# Mutating a minibinder against a phage tail assembly protein

The target is a phage tail assembly protein from a Hyphomicrobiales bacterium.

Target sequence: MTKLEVKLAHPIEGSGGLLKEVVFEKQPAAKHLIAHGSFLDTKGAIKWDVLSKYINDLTNLDFSEIERLNQLDFANIGQQLADWVYLDEKK

Starting binder sequence: SEEEEEEQKEIFLEFIRERAARLKKVMIERLGVSEEKAQKMTDAIVKKAEKGGIEEAFKGLDKLRRKIILILRNQ

The predicted pose of the binder on its target:
Amino acid sequence: MTKLEVKLAHPIEGSGGLLKEVVFEKQPAAKHLIAHGSFLDTKGAIKWDVLSKYINDLTNLDFSEIERLNQLDFANIGQQLADWVYLDEKK
Amino acid sequence: SEEEEEEQKEIFLEFIRERAARLKKVMIERLGVSEEKAQKMTDAIVKKAEKGGIEEAFKGLDKLRRKIILILRNQ
């Protein structure tokens, strides 16, 4: 899978209109790990503040848009990113 | 509205079903869990969501994912 598209149950108002999905065009690279650390802790739990930085870097959402996400939508994005990065088989 | 709330719950339920199916596949293919056991574990999470416990189901998925990640790191 070359990108990750995450549908929002609660669309948010963005600068270009209503945002119904969040798109990661590519997986995190070493620069994101160097800049922010891992968005998973050593037990595999999501570090929410670090996740927001990955979303800001890898999608078109700014921090004000990220902060407006429904809490469950934010959690779903983090879980899908974790699955894509850590559980997906590489080709 | 009540209609919007029901639609949002159905969308979350679909997310939970999709995530549960993915974790089931990982348990079977990468951890060697039997299909029956993997199905039982993920069914418990999905049934909780079907009864309206959406947040609890997301927490269950997260807890299961964490276990899978830790096992894979220790292999």

All structures and outcomes here are computed predictions, and none has been measured in an experiment.

1. Suppose someone makes the mutations Gln8→Leu and Leu61→Gln in the starting binder. Is that a predicted upgrade for binding? No, a large downgrade. Binder Gln8 originally rests against target Ala9 and hydrogen-bonds to His10, while binder Leu61 only grazes target Gln79. The candidate cannot be placed reliably on the target, so contacts cannot show which mutation is responsible.

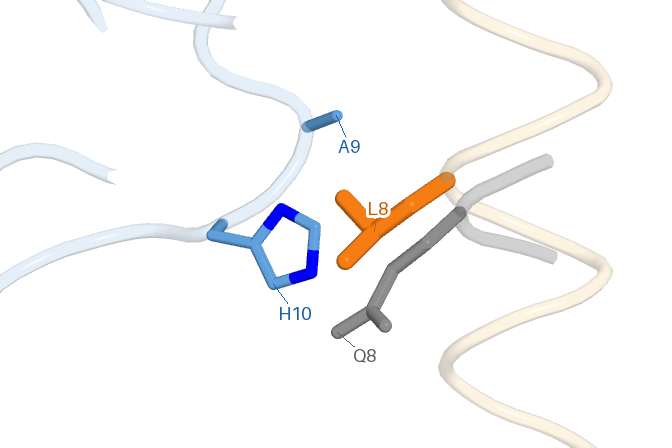
Gln8→Leu, overlaid on the earlier pose near target Ala9 and His10, with the old side chain gray, the new one orange and target residues blue. These views use one predicted model apiece and draw its polar contacts as dashes; the description keeps to bonds found in a majority of the models.

2. Is Glu55→Lys with Arg65→Gln a neutral change for predicted binding? No, it is detrimental. Binder position 55 touches target Leu72 either way. Gln65 hydrogen-bonds to the target's Asp83 and Gln79 backbone, but being uncharged it cannot keep arginine's salt bridge to Asp83, which may contribute to the decline.

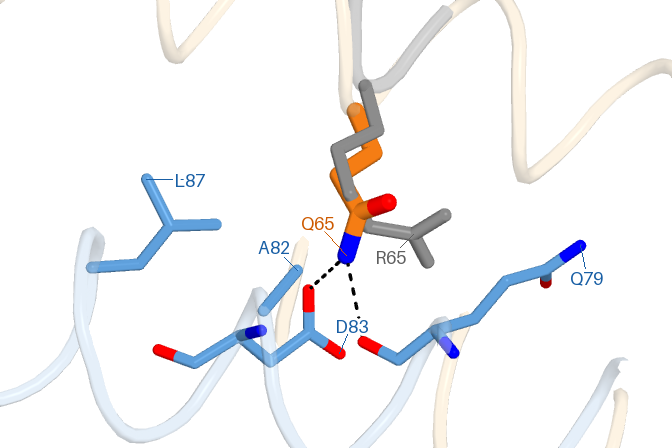
Arg65→Gln beside target Gln79, Ala82, Asp83 and Leu87.

3. Is the Gln8→Ala candidate a stronger predicted binder than the running best? Yes, far stronger, and it becomes the running best. Ala8, on the binder's first helix, gives up the hydrogen bond to target His10 yet still nestles against Ala9 and His10. Elsewhere, binder Ile11 reaches target Lys7 and binder Arg19 gains a hydrogen bond to target Gln79. A small side chain may let this helix settle better against the target loop.

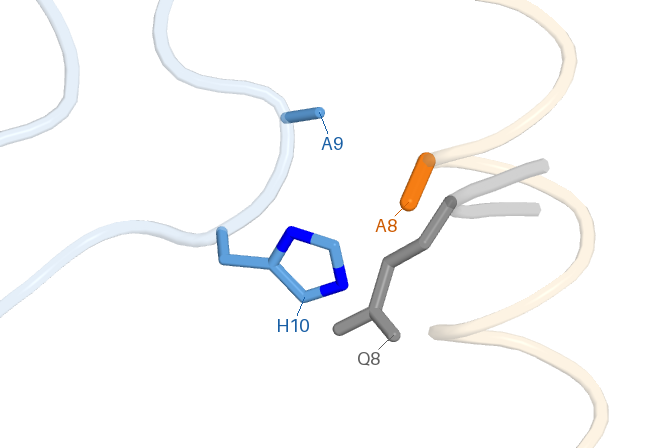
Gln8→Ala beside target Ala9 and His10.

4. Do Leu61→Val and Leu70→Ile weaken or strengthen the binder's modelled grip? Neither: it is essentially unchanged, and the running best stays. Binder position 61 still skims target Gln79, and position 70 still leans on target Lys43. Both mutations exchange similar hydrophobic side chains, which fits the outcome.

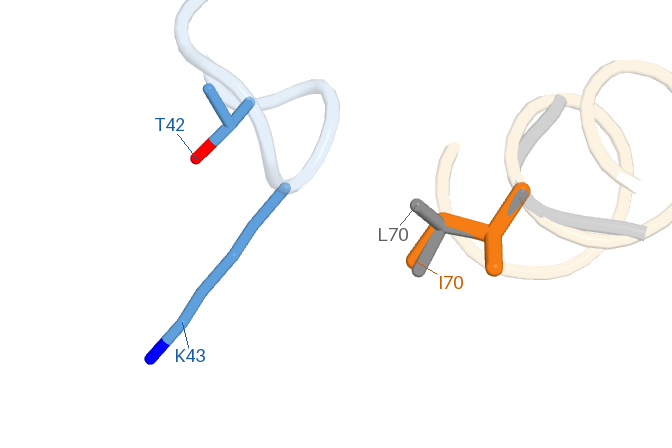
Leu70→Ile beside target Thr42 and Lys43.

5. Do Phe58→Leu and Arg65→Phe affect how the binder binds? They seem to: predicted binding improves, and both are carried forward. In the running best, Arg65 on the third helix touches target Ala82 and hydrogen-bonds to the Gly44 backbone. Phe65 instead lies among target Leu40, Ala82, Asp83 and Leu87, a largely hydrophobic patch that plausibly suits an aromatic ring. Binder position 58 trades target Asn76 and Gln79 for Leu72, so the gain cannot be assigned to either mutation alone.

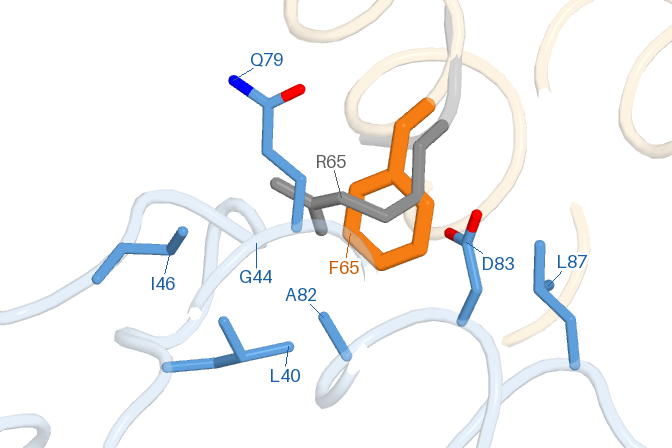
Arg65→Phe among target Leu40, Gly44, Ala82, Asp83 and Leu87.

6. Would one expect a candidate with Ile11→Leu and Phe12→His to bind less well than the running best? Yes, weaker binding is expected. Binder Leu11 keeps target Lys7 and Ala9 but loses Leu8. Binder His12 hydrogen-bonds to target His10 but lacks phenylalanine's contact with Asp73. The new polar bond may not repay the looser fit.

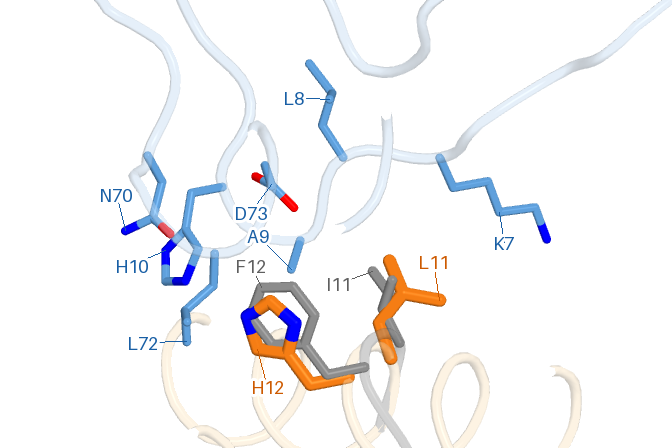
Phe12→His and Ile11→Leu near target Lys7, Leu8, Ala9, His10, Leu72 and Asp73.

7. Suppose someone swaps in Lys59→Ala. Is that an upgrade for predicted binding? No, more of a wash, and it is not adopted. Neither side chain makes lasting contact with the target, so trimming the lysine probably costs the interface little.

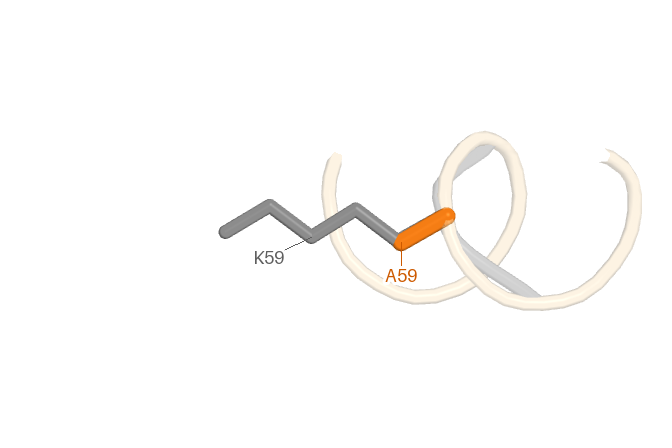
Lys59→Ala, with no target residue near enough to draw.

8. Is Arg19→Met neutral as far as computed binding goes? No, it is highly detrimental. Binder Arg19 hydrogen-bonds to target Gln79 and forms a salt bridge with Asp83. Methionine still lies against both, and against Gln80, but makes neither polar bond. As this is the only mutation, it suggests that the site needs charge and hydrogen bonding as well as bulk.

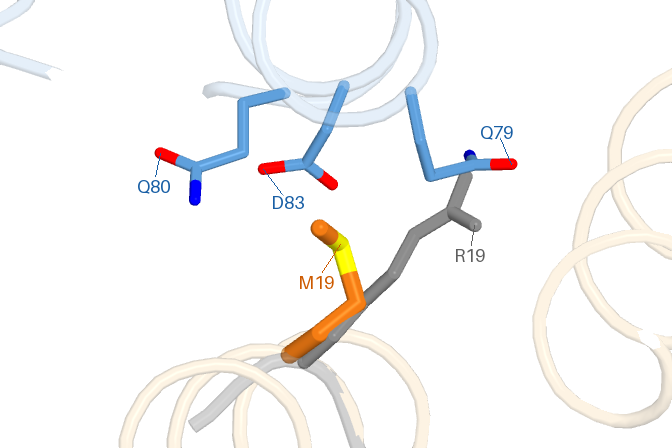
Arg19→Met beside target Gln79, Gln80 and Asp83.

9. Is a candidate with Arg30→Met, Asp62→Glu, Arg66→Gln and Leu72→His a stronger predicted binder than the running best? No, weaker. Binder Met30 loses arginine's salt bridge to target Glu89 and its hydrogen bond to the Leu87 backbone. Binder Gln66 stays against target Gly44 and Ala45, while binder positions 62 and 72 have little contact before or after. Position 30 is the most visible loss, though its effect is not isolated.

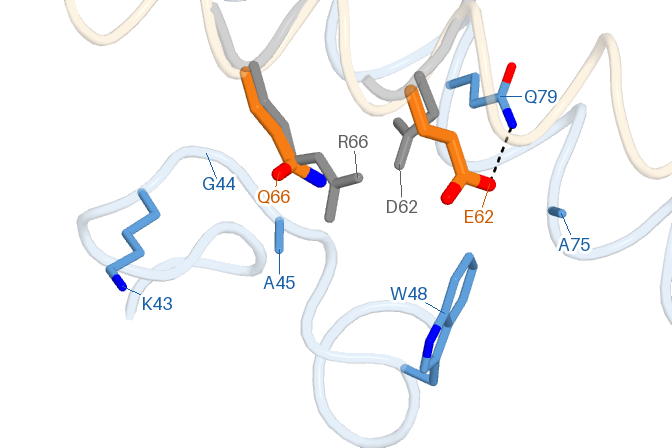
Arg66→Gln and Asp62→Glu near target Gly44, Ala45, Trp48 and Gln79.

10. Do Glu14→Gln, Val26→Leu, Asp62→Glu and Phe65→Trp weaken or strengthen the predicted grip? They weaken it greatly. Binder Trp65 occupies phenylalanine's patch and adds a hydrogen bond to target Asp83, but binder Arg19 and Arg22 no longer press against that aspartate. Binder Leu26 keeps target Leu87, and positions 14 and 62 remain marginal. The larger ring may disturb the fit around Asp83, although the other mutations could share the blame.

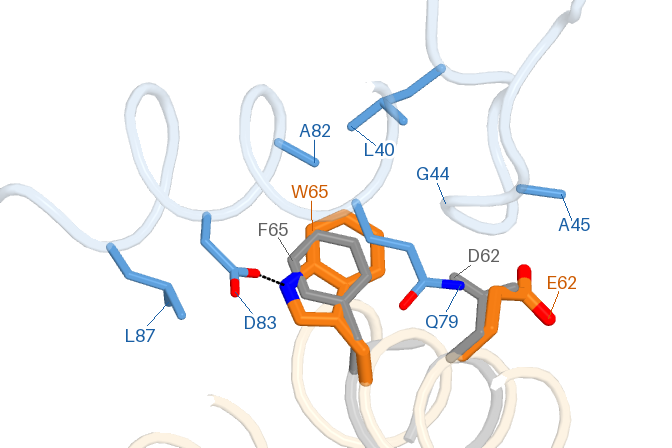
Phe65→Trp and Asp62→Glu near target Leu40, Gly44, Gln79, Ala82, Asp83 and Leu87.

11. Does Arg22→Lys affect modelled binding? It does not appear to, and arginine stays. Binder Lys22 still touches target Asp83 but loses the salt bridge. That bridge seems dispensable, perhaps because binder Arg19 already pairs with the same carboxylate.

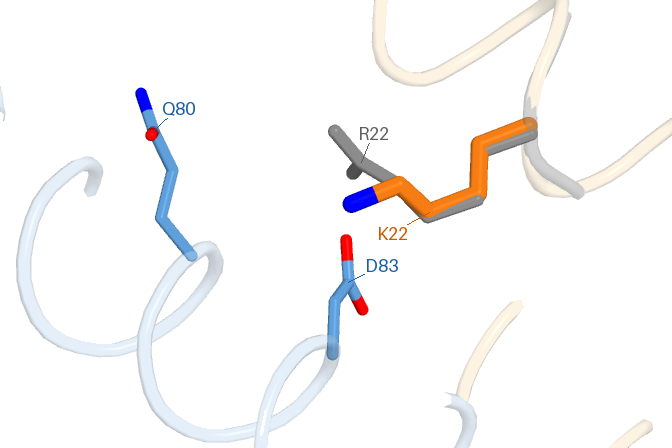
Arg22→Lys beside target Gln80 and Asp83.

12. Would one expect the Asp62→Gly candidate to bind less well than the running best? No, comparable binding is expected, and the running best stands. Binder Asp62 only brushes target Gln79 and glycine makes no persistent contact, so little is lost.

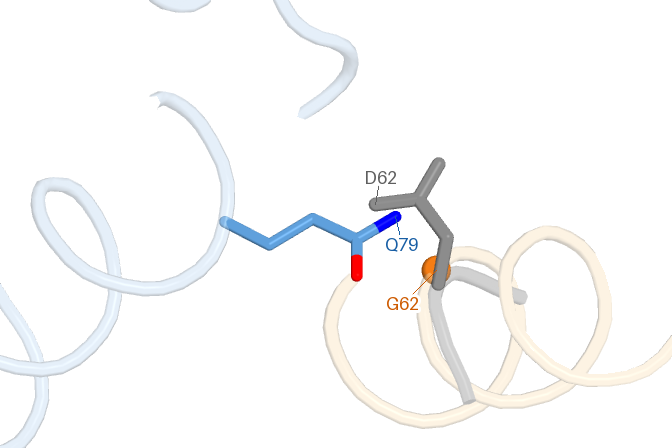
Asp62→Gly near target Gln79.

13. Suppose someone swaps in Phe15→Gln, Asp62→Leu, Phe65→Arg and Lys67→Glu. Is that a predicted upgrade? No, a steep downgrade. Binder Gln15 gains hydrogen bonds to the target's Asn76, Gln80 and Lys7 backbone, binder Leu62 meets target Gln79, and position 67 stays clear of the interface. However, binder Arg65 loses target Leu40, Asp83 and Leu87, and binder Arg22 lets go of Asp83. Vacating the hydrophobic patch may outweigh the new bonds.

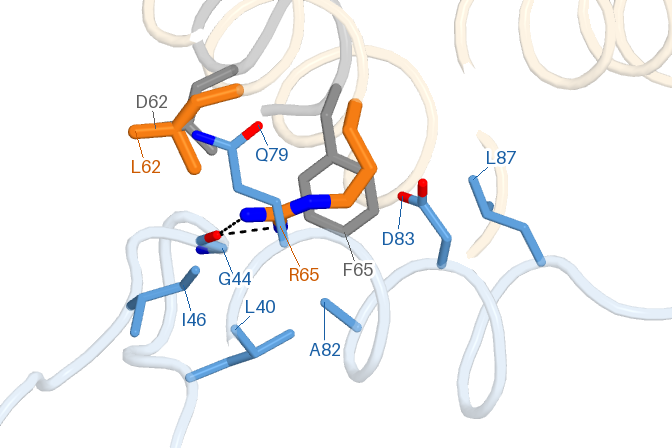
Phe65→Arg and Asp62→Leu near target Leu40, Gly44, Gln79, Ala82 and Leu87.

14. Is Arg30→Glu with Arg73→His neutral for predicted binding? No, it is detrimental. Binder Arg30 holds the target's Glu89 and Leu87 backbone, and binder Arg73 hydrogen-bonds to the backbone of target Asp41 and Thr42. Neither replacement keeps a stable contact. Glu30 may also be repelled by target Glu89, but the two mutations' effects cannot be separated.

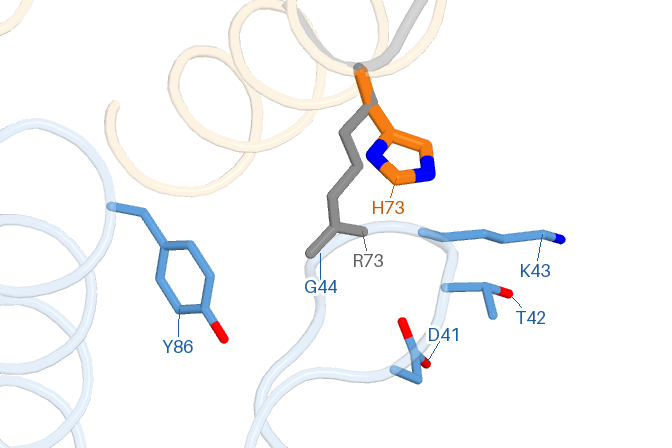
Arg73→His near target Asp41, Thr42, Lys43, Gly44 and Tyr86.

15. Is a candidate with Phe12→Ala, Phe15→Glu, Arg30→Lys and Phe65→Arg computed to bind more strongly than the running best? No, more weakly. Binder Ala12 loses target His10, Leu72 and Asp73, and binder Lys30 keeps only the bond to the target's Leu87 backbone. Binder Glu15 hydrogen-bonds to target Gln80, while binder Arg65 forms a salt bridge with target Asp83 but leaves Leu40. These polar gains apparently do not offset the lost contacts.

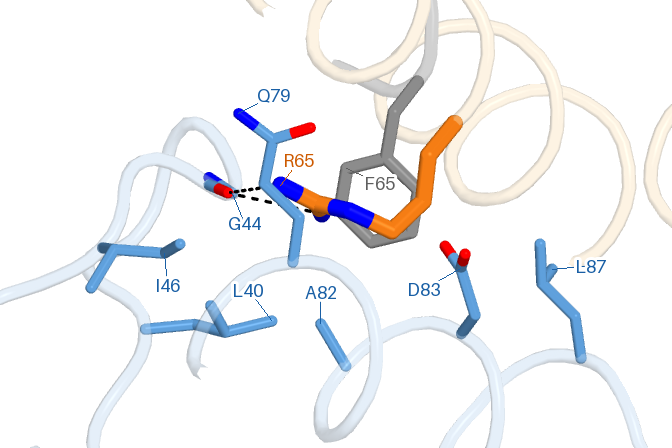
Phe65→Arg among target Leu40, Gly44, Ala82, Asp83 and Leu87.

16. Would one expect a candidate with Ile11→Tyr, Arg22→Thr, Val26→Ile and Leu72→Tyr to bind less well than the running best? Yes, much weaker binding is expected. Binder Tyr11 hydrogen-bonds to the target's Asn76 and Lys7 backbone but loses Leu8, and binder Ala8, Phe12 and Phe15 lose target Ala9, His10 and Val6, respectively. Binder Thr22 leaves target Asp83 for Glu89, which binder Ile26 also reaches, while binder Tyr72 hardly meets the target. The bulky Tyr11 may nudge the first helix out of place, though it is not tested alone.

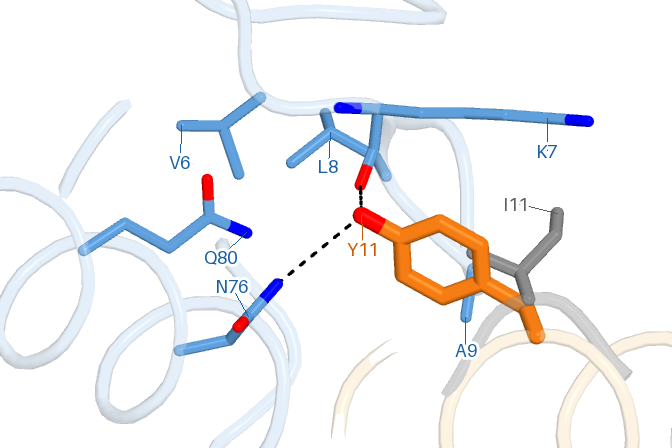
Ile11→Tyr near target Val6, Lys7, Leu8, Ala9 and Asn76.

17. Suppose someone swaps in Phe12→Tyr, Phe15→Ala, Arg22→Lys and Ile54→Arg. Is that an upgrade for modelled binding? No, more of a wash, and none is kept. Binder Tyr12 preserves the ring's contacts and adds hydrogen bonds to target Asn70 and Asp73. Binder Ala15 loses target Val6 and Lys7, binder Lys22 drops the salt bridge to target Asp83, and binder Arg54 has no lasting partner. The gains and losses may cancel.

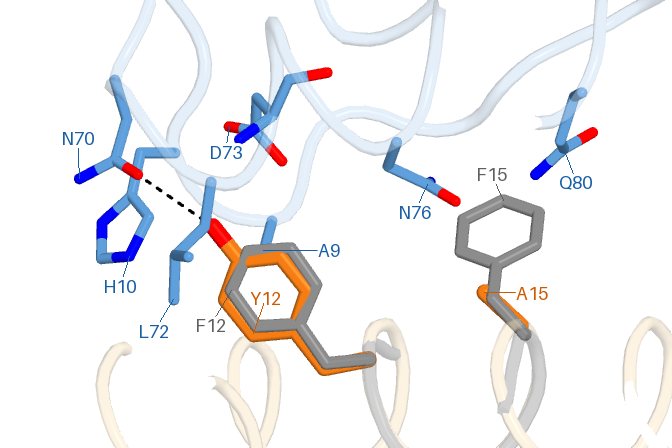
Phe12→Tyr and Phe15→Ala near target His10, Asn70, Leu72, Asp73, Asn76 and Gln80.

18. Are Phe15→Gln, Leu23→Phe, Glu55→Ala and Lys59→Ala together neutral for predicted binding? No, they are beneficial, and all are carried forward. The amide of binder Gln15 hydrogen-bonds to the target's Asn76, Gln80 and Lys7 backbone. Binder Phe23 presses against target Asp83 and Leu87, which leucine scarcely reaches. Binder Ala55 keeps target Leu72, and Ala59, neutral alone in candidate 7, remains out of contact. Binder Glu14 gains a salt bridge to target Lys7 as binder Arg22 loses its own to Asp83. Gln15 and Phe23 are plausible contributors, but neither is isolated.

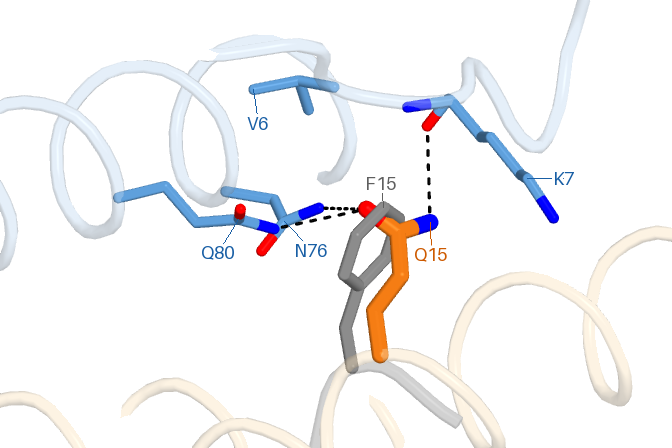
Phe15→Gln beside target Val6, Lys7, Asn76 and Gln80.

19. Is the Arg30→Gln candidate a stronger predicted binder than the running best? No, about equivalent, so arginine stays. Binder Gln30 loses both the salt bridge to target Glu89 and the hydrogen bond to the Leu87 backbone. The contacts do not explain this tolerance, which cautions against blaming those lost bonds for candidates 9 and 14.

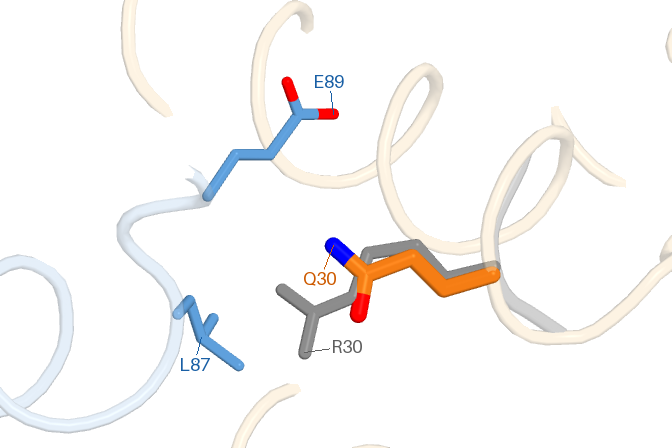
Arg30→Gln beside target Leu87 and Glu89.

The best design overall is candidate 18, which has a confidently modelled interface and is predicted to bind far better than the start. It carries Gln8→Ala, Phe15→Gln, Leu23→Phe, Glu55→Ala, Phe58→Leu, Lys59→Ala and Arg65→Phe.

Final binder sequence: SEEEEEEAKEIFLEQIRERAARFKKVMIERLGVSEEKAQKMTDAIVKKAEKGGIAEALAGLDKLFRKIILILRNQ

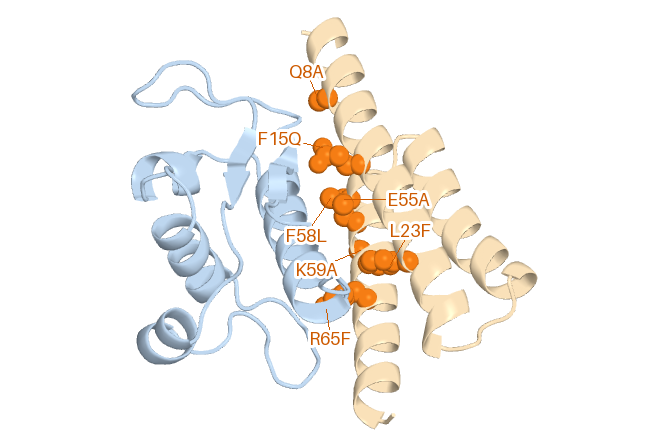
The final complex, with the target pale blue, the binder pale orange and side chains that differ from the start as orange spheres.

On the binder's first helix, the predictions most clearly favor a small residue at position 8, against target Ala9 and His10, and arginine at 19, bonded to target Gln79 and Asp83. Combined mutations also point to isoleucine at 11 and phenylalanine or perhaps tyrosine at 12, both near target Ala9. They support glutamine at 15, facing target Lys7, Asn76 and Gln80, in the company of phenylalanine at 23 against target Leu87.

On the third helix, the predictions favor nonpolar side chains at 54, 55 and 58 around target Leu72, and phenylalanine at 65 in the patch formed by target Leu40, Ala82 and Leu87. Binder positions 22, 30, 59 and 62 each tolerate the single mutation tried. The predictions argue against removing the charge at 19 and, less certainly, against tyrosine at 11, histidine or alanine at 12, and tryptophan or arginine in place of Phe65. Added hydrogen bonds are no guarantee of better predicted binding when close packing is lost nearby.